Changes to an antibody Fv against the putative HNH nuclease YajD

Target, YajD: MSEYKTIEQKRKFYKSTGWKKLRQLALERDNHECQWCKKDGKVTHKDAATLEIDHVKEIEDYPELAYDLENLRTLCKHHHNKRHNRFDGKATKGINWDDEKW

Starting Fv, with the heavy chain (HC) and light chain (LC) each numbered sequentially: VH: QVQLQQSGAEVMKPGASVKISCKGTGYDITDYYLEWVKQRPGHGLERIGEIFPFINIANYNEKFRGKATFTADKSSKTAYMQLSSLTSEDSAVYYCARRGVTRGSFDYWGQGTSVTVSS VL: DVLMTQTPLSLPVSLGDQASISCRSSQSSLDYGYNNPLEWYLQKPGQSPKLLIYKDSNRASGVPDRFSGSGSGTDFTLKISRVEAEDLGVYYCFQRPLRQSTFGGGTKLEIK

In silico complex, binder last:
Amino acid sequence: MSEYKTIEQKRKFYKSTGWKKLRQLALERDNHECQWCKKDGKVTHKDAATLEIDHVKEIEDYPELAYDLENLRTLCKHHHNKRHNRFDGKATKGINWDDEKW
Amino acid sequence: QVQLQQSGAEVMKPGASVKISCKGTGYDITDYYLEWVKQRPGHGLERIGEIFPFINIANYNEKFRGKATFTADKSSKTAYMQLSSLTSEDSAVYYCARRGVTRGSFDYWGQGTSVTVSS
Amino acid sequence: DVLMTQTPLSLPVSLGDQASISCRSSQSSLDYGYNNPLEWYLQKPGQSPKLLIYKDSNRASGVPDRFSGSGSGTDFTLKISRVEAEDLGVYYCFQRPLRQSTFGGGTKLEIK
């Protein structure tokens, strides 16, 4: 079982071709729409906002779920930041936690 | 058109191993999760587990850990399930099924492979 | 682990009757904030299973509109408004909570 504890381990994961393929599967499953916006009764499609793939259970603590499609959801950047509490001006620099760009 | 073609019926002795194949045509099996499902005579469907051949990652129902082993050959577009240490409890029809992307459900099923373990 | 309980185990009907099949999950799809959509499959005698309903209530391609799925949380129902001979077989529900995907025990729809 792989581990994703260090920044380097997470970087390797998010740059892998396996992750990129899985990310595409999750986006297609979700019709390229933010799932939290959809729950709020709104449509936020890839044409209107940047979409990111969020691990429901963090891979740092649940490495066995890193490639589990049920553990992935599509969020717009706003909801992805809200999910990780990144609006307070203390946004971390560097490596993304989940389906962030590398 | 998408099709999953499974290997033919097997008659095996207790203690042997068997390897069942599932060949995908009309699509690339490396792009989709593939599930394996067991059905004993007179019983319901039982999930064995899944493989994602693109990265060669398999997830097993804990009941089948150590019993079933999944592999895939990307060049022949064929997935395999090996069952080890066969007993009469392993006598069943075994299905492979593709997990569809848009619906997330098992949209195509193989025809099934009958395995009979006789003393 | 998630346990899927189907009732009844056997449902004898006459052609043209309405049929109703229940599926109960031991885990609510709403309890964890995860979307755990429920699926329905039909296995006709001598055939592989075939998808009928996905995401609780959506009919798969080619499935007649006499089939309808409903429910949420822990309780789900498949209804057949007018049973035809081609509807006979065993119906299974299926749900995918994180790595705990499982089938219900099945409901055999058969002629009285």

All structures and effects on binding described here were computed predictions, and none was measured in a laboratory.

1. Introducing HC R99D and LC Y34W/L98N into the starting design, the first template, lowered its predicted affinity. HC R99 had rested on target L69 and formed a salt bridge with E70. LC Y34 had contacted target V56, and LC L98 had lain against target K57, E70 and N71. The variant could not be placed reliably, so its contacts were unknown. An aspartate facing target E70 may have been repelled, but no single change could be blamed.

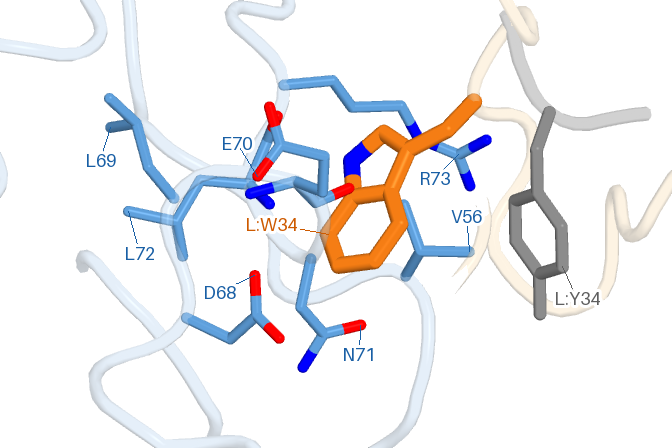
LC Y34W laid onto the template's pose near target V56, E70 and R73, with the old side chain gray, the new one orange and target residues blue. Dashes in these pictures mark polar contacts in a single prediction; the text follows the consensus of the predictions, so the two can differ.

2. For the LC Y34L variant, the predicted affinity held steady. Leucine at this CDR-L1 position met target V56 as tyrosine had, and LC Y32 gained a contact with target K57. The V56 contact apparently needed neither the ring nor its hydroxyl. The template kept its tyrosine.

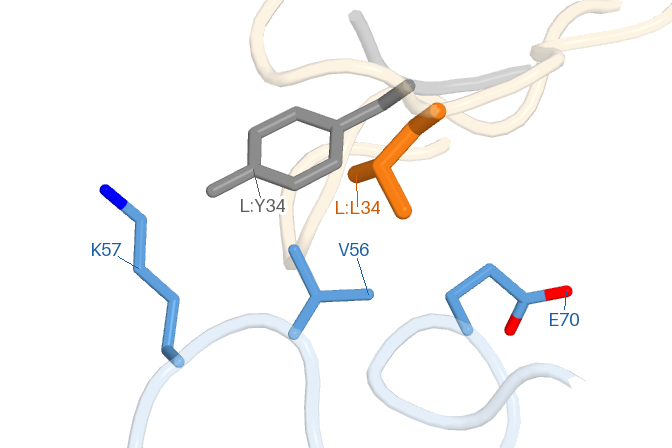
LC Y34L with target V56, K57 and E70.

3. With HC V101T, modelled binding got better. Valine in CDR-H3 had leaned on target L25 and E28. Threonine kept the L25 contact, hydrogen-bonded to E28 and made a backbone-to-backbone hydrogen bond with target R29. It has nearly the shape of valine, with a hydroxyl replacing a methyl, which probably suited a spot where a nonpolar side chain adjoins a carboxylate. This variant became the template.

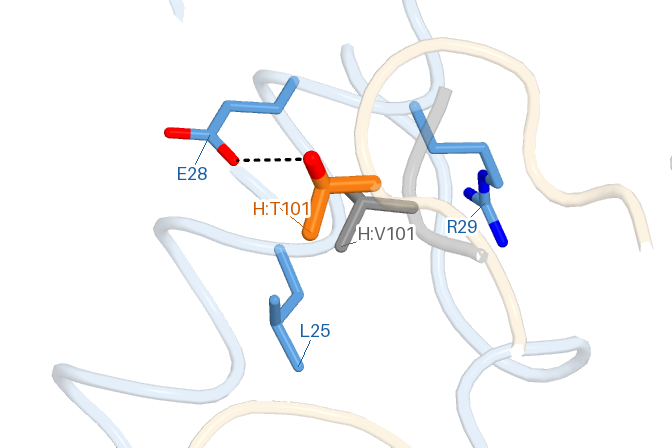
HC V101T beside target L25, E28 and R29.

4. Introducing LC P97N raised the binder's computed affinity. The CDR-L3 proline had made no lasting contact with the target, and asparagine only grazed target E70, so the contacts did not explain the gain. Releasing the backbone from proline's ring may have let the loop settle differently. The change was carried forward.

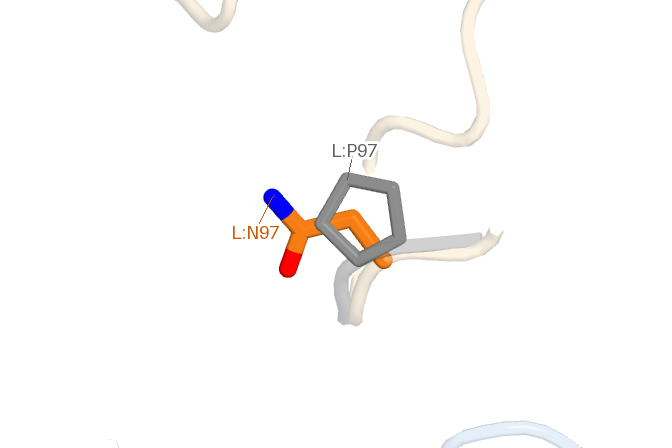
LC P97N, with no target residue near enough to be drawn.

5. For the LC N35E variant, the expected affinity stayed about level. Asparagine in CDR-L1 had had no steady partner, whereas glutamate formed a salt bridge with target K39. The ion pair may have repaid little more than the cost of drawing both charges out of water. The change was not kept.

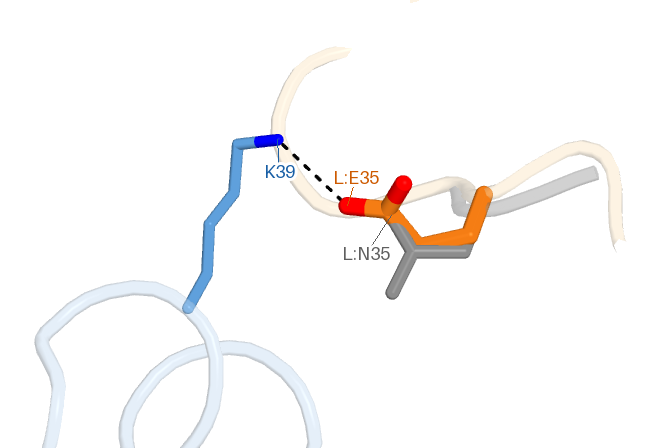
LC N35E with target K39.

6. When it came to HC Y33R/F54Y, predicted binding got much worse. HC Y33 in CDR-H1 had covered target L22, L25 and L69 and hydrogen-bonded to the Y67 backbone. HC F54 in CDR-H2 had lain along target T17, G18 and K21. No dependable pose emerged for the variant. A charge among leucines or an added hydroxyl against the target helix could each have been costly, and the two were not separated. The template stood.

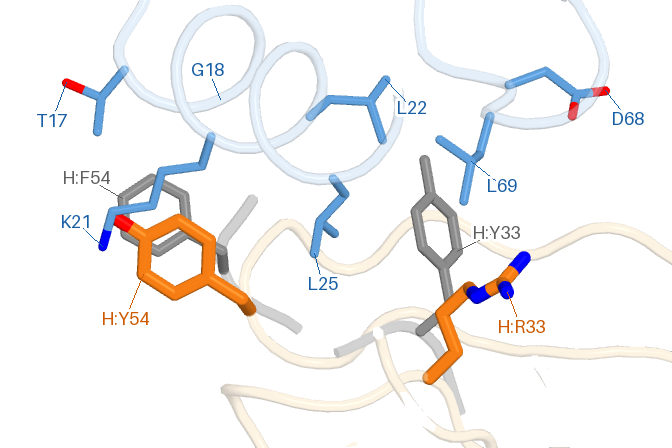
HC Y33R/F54Y near target G18, K21, L22, L25 and L69.

7. Introducing LC L30F/Y32N/G33V left the modelled affinity about the same. Within CDR-L1, position 30 still had no steady contact, and position 32 went from brushing target W36 and R73 to brushing V56 and R73. LC V33 settled against target Q35, W36 and K39, an area glycine had only skimmed. The added contact brought no net gain in this combination, and none of the changes was retained.

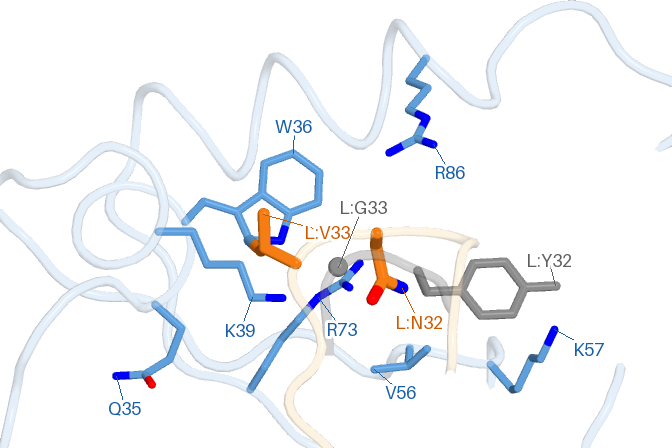
LC Y32N/G33V with target Q35, W36, K39, V56 and R73.

8. For the HC F54Q variant, the predicted affinity declined sharply. Phenylalanine had covered target T17, G18 and K21, and with glutamine the complex could not be modelled with confidence. Glycine leaves a shallow patch on a helix, which a flat, nonpolar ring probably filled better than a flexible amide could. HC F54 stayed in the template.

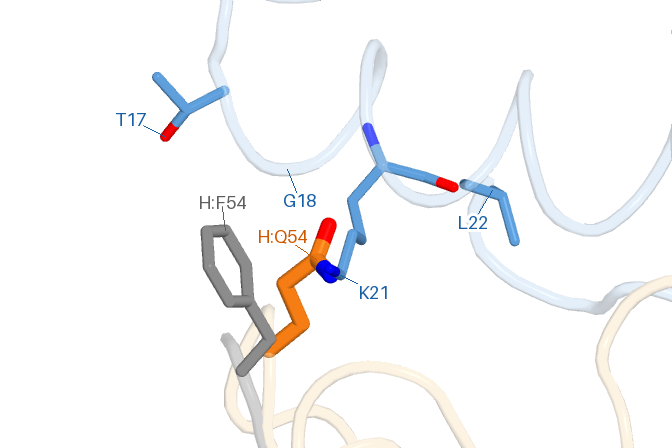
HC F54Q laid onto the template's pose beside target T17, G18, K21 and L22.

9. With HC T30D/Y33P and LC L98P, computed binding got better. HC position 30 only brushed target K21 before and after. HC P33 kept target L25 but gave up the tyrosine's contacts with L22, L69 and the Y67 backbone. LC P98 kept target E70 and let go of K57, L65 and N71. Meanwhile, HC F52 moved from target K21 to L22, HC F54 moved from target T17 and G18 to L25, and HC I55 reached target G18. This regrouping of rings around the leucines may have outweighed the losses, although no one change could be credited. All three entered the template.

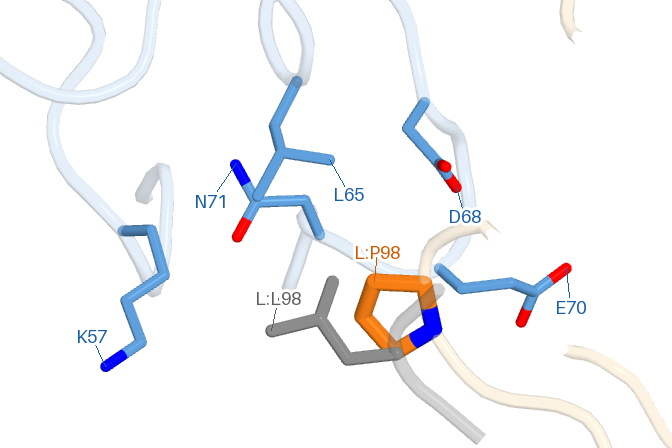
LC L98P with target K57, L65, D68, E70 and N71.

10. Introducing HC F52V and LC D31S lowered the expected affinity. HC F52 had pressed against target L22 and L25, while valine made no steady contact, although HC F54 picked up L22. LC S31 lost the backbone hydrogen bond that aspartate had made to target K39. Nearby, LC S29, Y32 and Y34 lost contacts with target K39, R73 and K57, respectively. Poorer nonpolar coverage, a looser CDR-L1 or both could have been responsible. Neither change was kept.

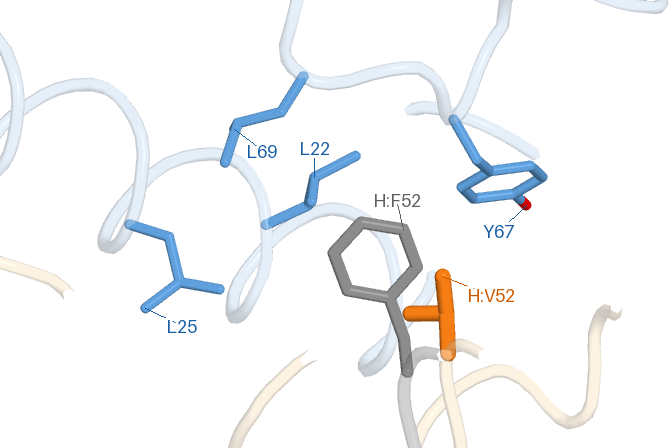
HC F52V with target L22, L25, Y67 and L69.

11. For the HC R99L variant, the modelled affinity declined. This CDR-H3 arginine had lain on target L69 and paired with E70, despite sitting near the like charge of target R29. Leucine lost the salt bridge and scarcely reached L69. Arginine's reach and charge seemed to be worth more than relief from that repulsion, and the template was unchanged.

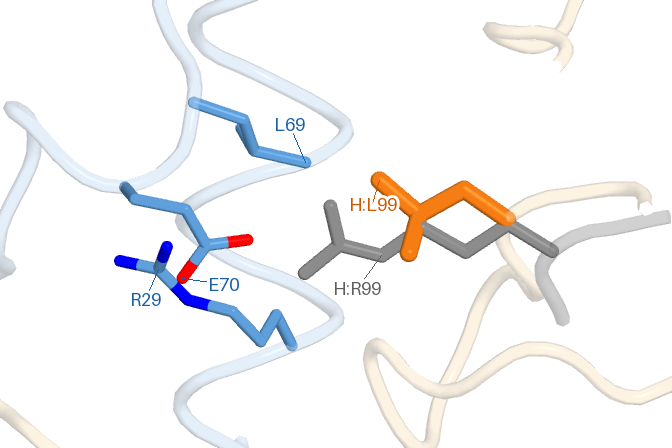
HC R99L near target R29, L69 and E70.

12. When it came to HC R99I, predicted binding got far worse. Isoleucine held neither target L69 nor E70. HC F54 also lost target L25, LC S29 and D31 lost their backbone hydrogen bonds to target K39, and LC K55 came near the like charge of target K38. As with leucine, a shorter, uncharged side chain failed to replace arginine, and branching close to the backbone may have added strain. The variant was dropped.

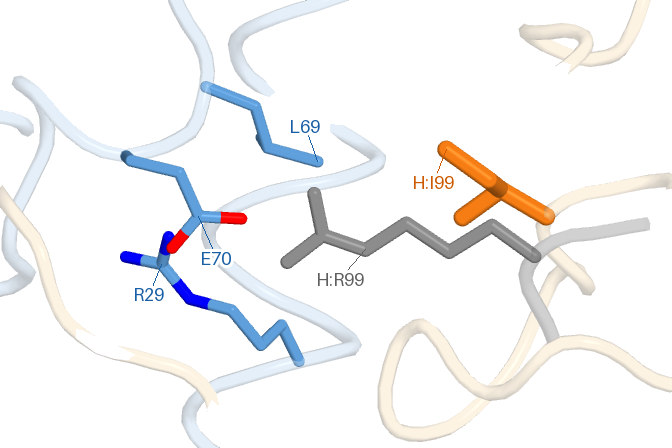
HC R99I near target R29, L69 and E70.

13. Introducing LC L30D/S101R greatly lowered the computed affinity. The old residues had only grazed target K39 and E70, respectively. LC D30 formed a salt bridge with target R73, and LC R101 in CDR-L3 paired with target D68 and E70. However, the binder shifted on the target. HC F54 and T101 lost target L25, while HC Y32, F54 and R103 gained target L25, G18 and R29, respectively. The new ion pairs may have come at the expense of a better HC fit. The template stood.

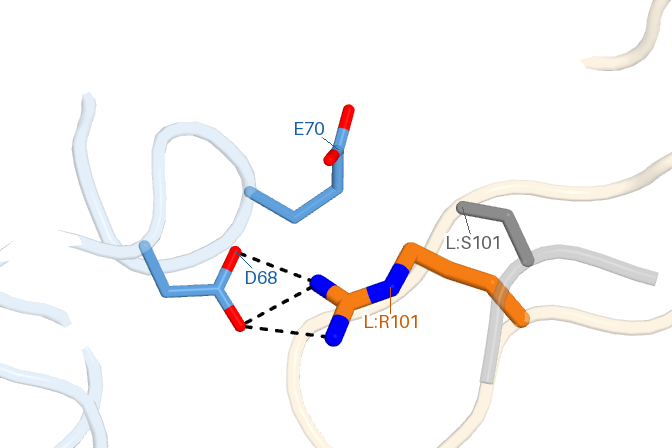
LC S101R with target D68 and E70.

14. For the LC N97D variant, the predicted affinity declined. Aspartate, like asparagine, made only glancing contact with target E70, but LC S29 and Y32 lost target K39, and LC Y34 lost target K57. Because the two side chains are nearly the same shape, a negative charge near E70 was a plausible cause. Asparagine was retained.

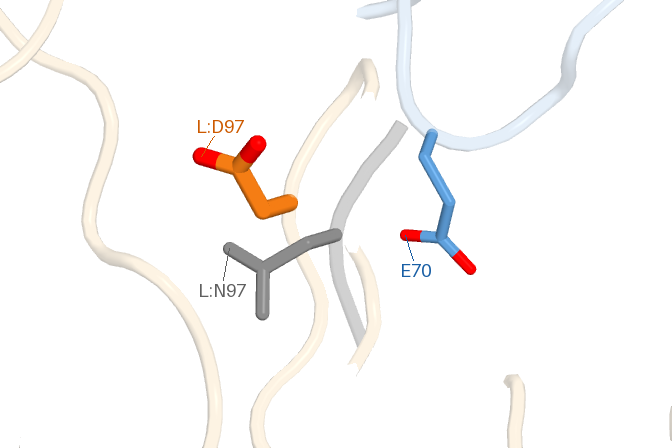
LC N97D with target E70.

15. With LC L30Q, modelled binding stayed about where it was. Leucine had brushed target K39, and glutamine found no steady partner. Backbone hydrogen bonds from LC S29 and D31 to target K39 and from LC Y32 to target R73 disappeared, suggesting that they contributed little by themselves. The change was not adopted.

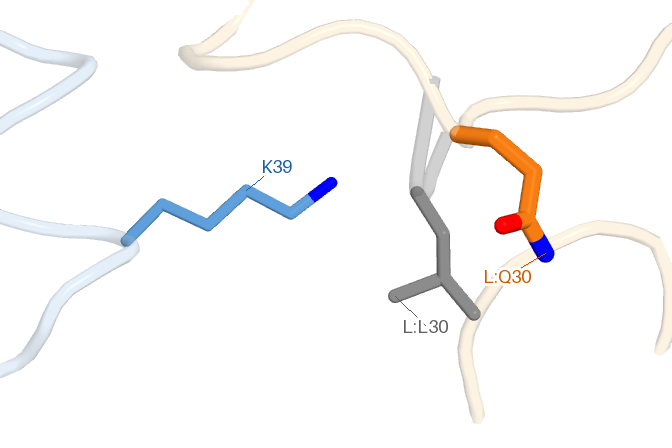
LC L30Q with target K39.

16. Introducing LC P37R/R99G raised the predicted affinity. Proline in CDR-L1 had made no steady contact, whereas LC R37 hydrogen-bonded to the backbone of target E70. In CDR-L3, LC G99 kept the backbone hydrogen bond to target D68 but gave up arginine's contacts with target E64 and L65, including the E64 salt bridge. LC K55 gained contact with target R29, while LC S29, D31 and G33 lost backbone hydrogen bonds to target K39 or R73. The new arginine's reach or glycine's flexibility may have helped, but neither was tried alone. Both changes were kept.

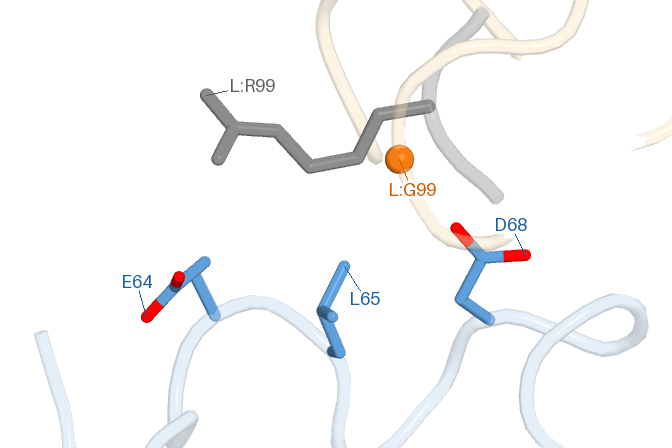
LC R99G with target E64, L65 and D68.

Variant 16 was the best design overall, carrying HC T30D/Y33P/V101T and LC P37R/P97N/L98P/R99G. It was predicted to bind far better than the starting Fv, and its interface was modelled with confidence.

Final Fv: VH: QVQLQQSGAEVMKPGASVKISCKGTGYDIDDYPLEWVKQRPGHGLERIGEIFPFINIANYNEKFRGKATFTADKSSKTAYMQLSSLTSEDSAVYYCARRGTTRGSFDYWGQGTSVTVSS VL: DVLMTQTPLSLPVSLGDQASISCRSSQSSLDYGYNNRLEWYLQKPGQSPKLLIYKDSNRASGVPDRFSGSGSGTDFTLKISRVEAEDLGVYYCFQRNPGQSTFGGGTKLEIK

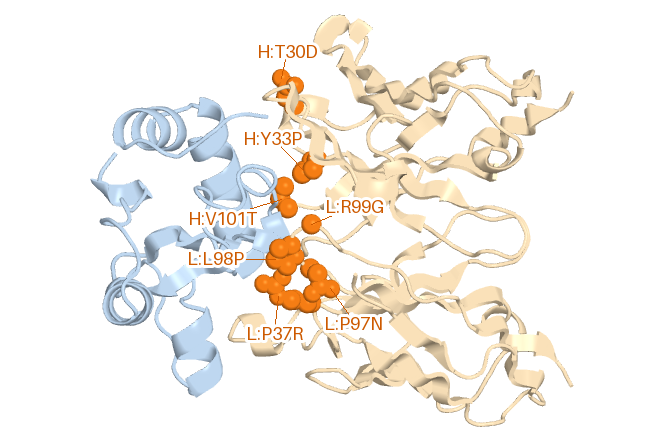
The whole final complex, with the target pale blue, the binder pale orange and side chains that differ from the start as orange spheres.

Against YajD, the predictions favored nonpolar coverage of target G18, K21, L22, L25, Y67 and L69, supplied by HC F52 and F54 together with HC P33, I55 and I57. Beside that patch, they favored a long, positive side chain at HC 99 to pair with target E70, and a small hydroxyl-bearing one at HC 101 to meet target L25 and E28. On the LC, R37, R96 and P98 gathered around target E70, and the G99 backbone bonded to target D68. Neutral asparagine fared better at LC 97 than proline or aspartate. The evidence was clearest for HC F54, R99 and T101 and for LC N97, where changes were made singly.

The predictions disfavored glutamine at HC 54, aliphatic replacements for HC R99 and an acid at LC 97. Arginine at HC 33 and valine at HC 52 also fared poorly, though they were tried only alongside other changes. LC positions 30 to 35 tolerated several changes without benefit, and new salt bridges did not reliably improve predicted binding. The favored designs kept the HC seated on the target's leucines and HC R99 paired with target E70.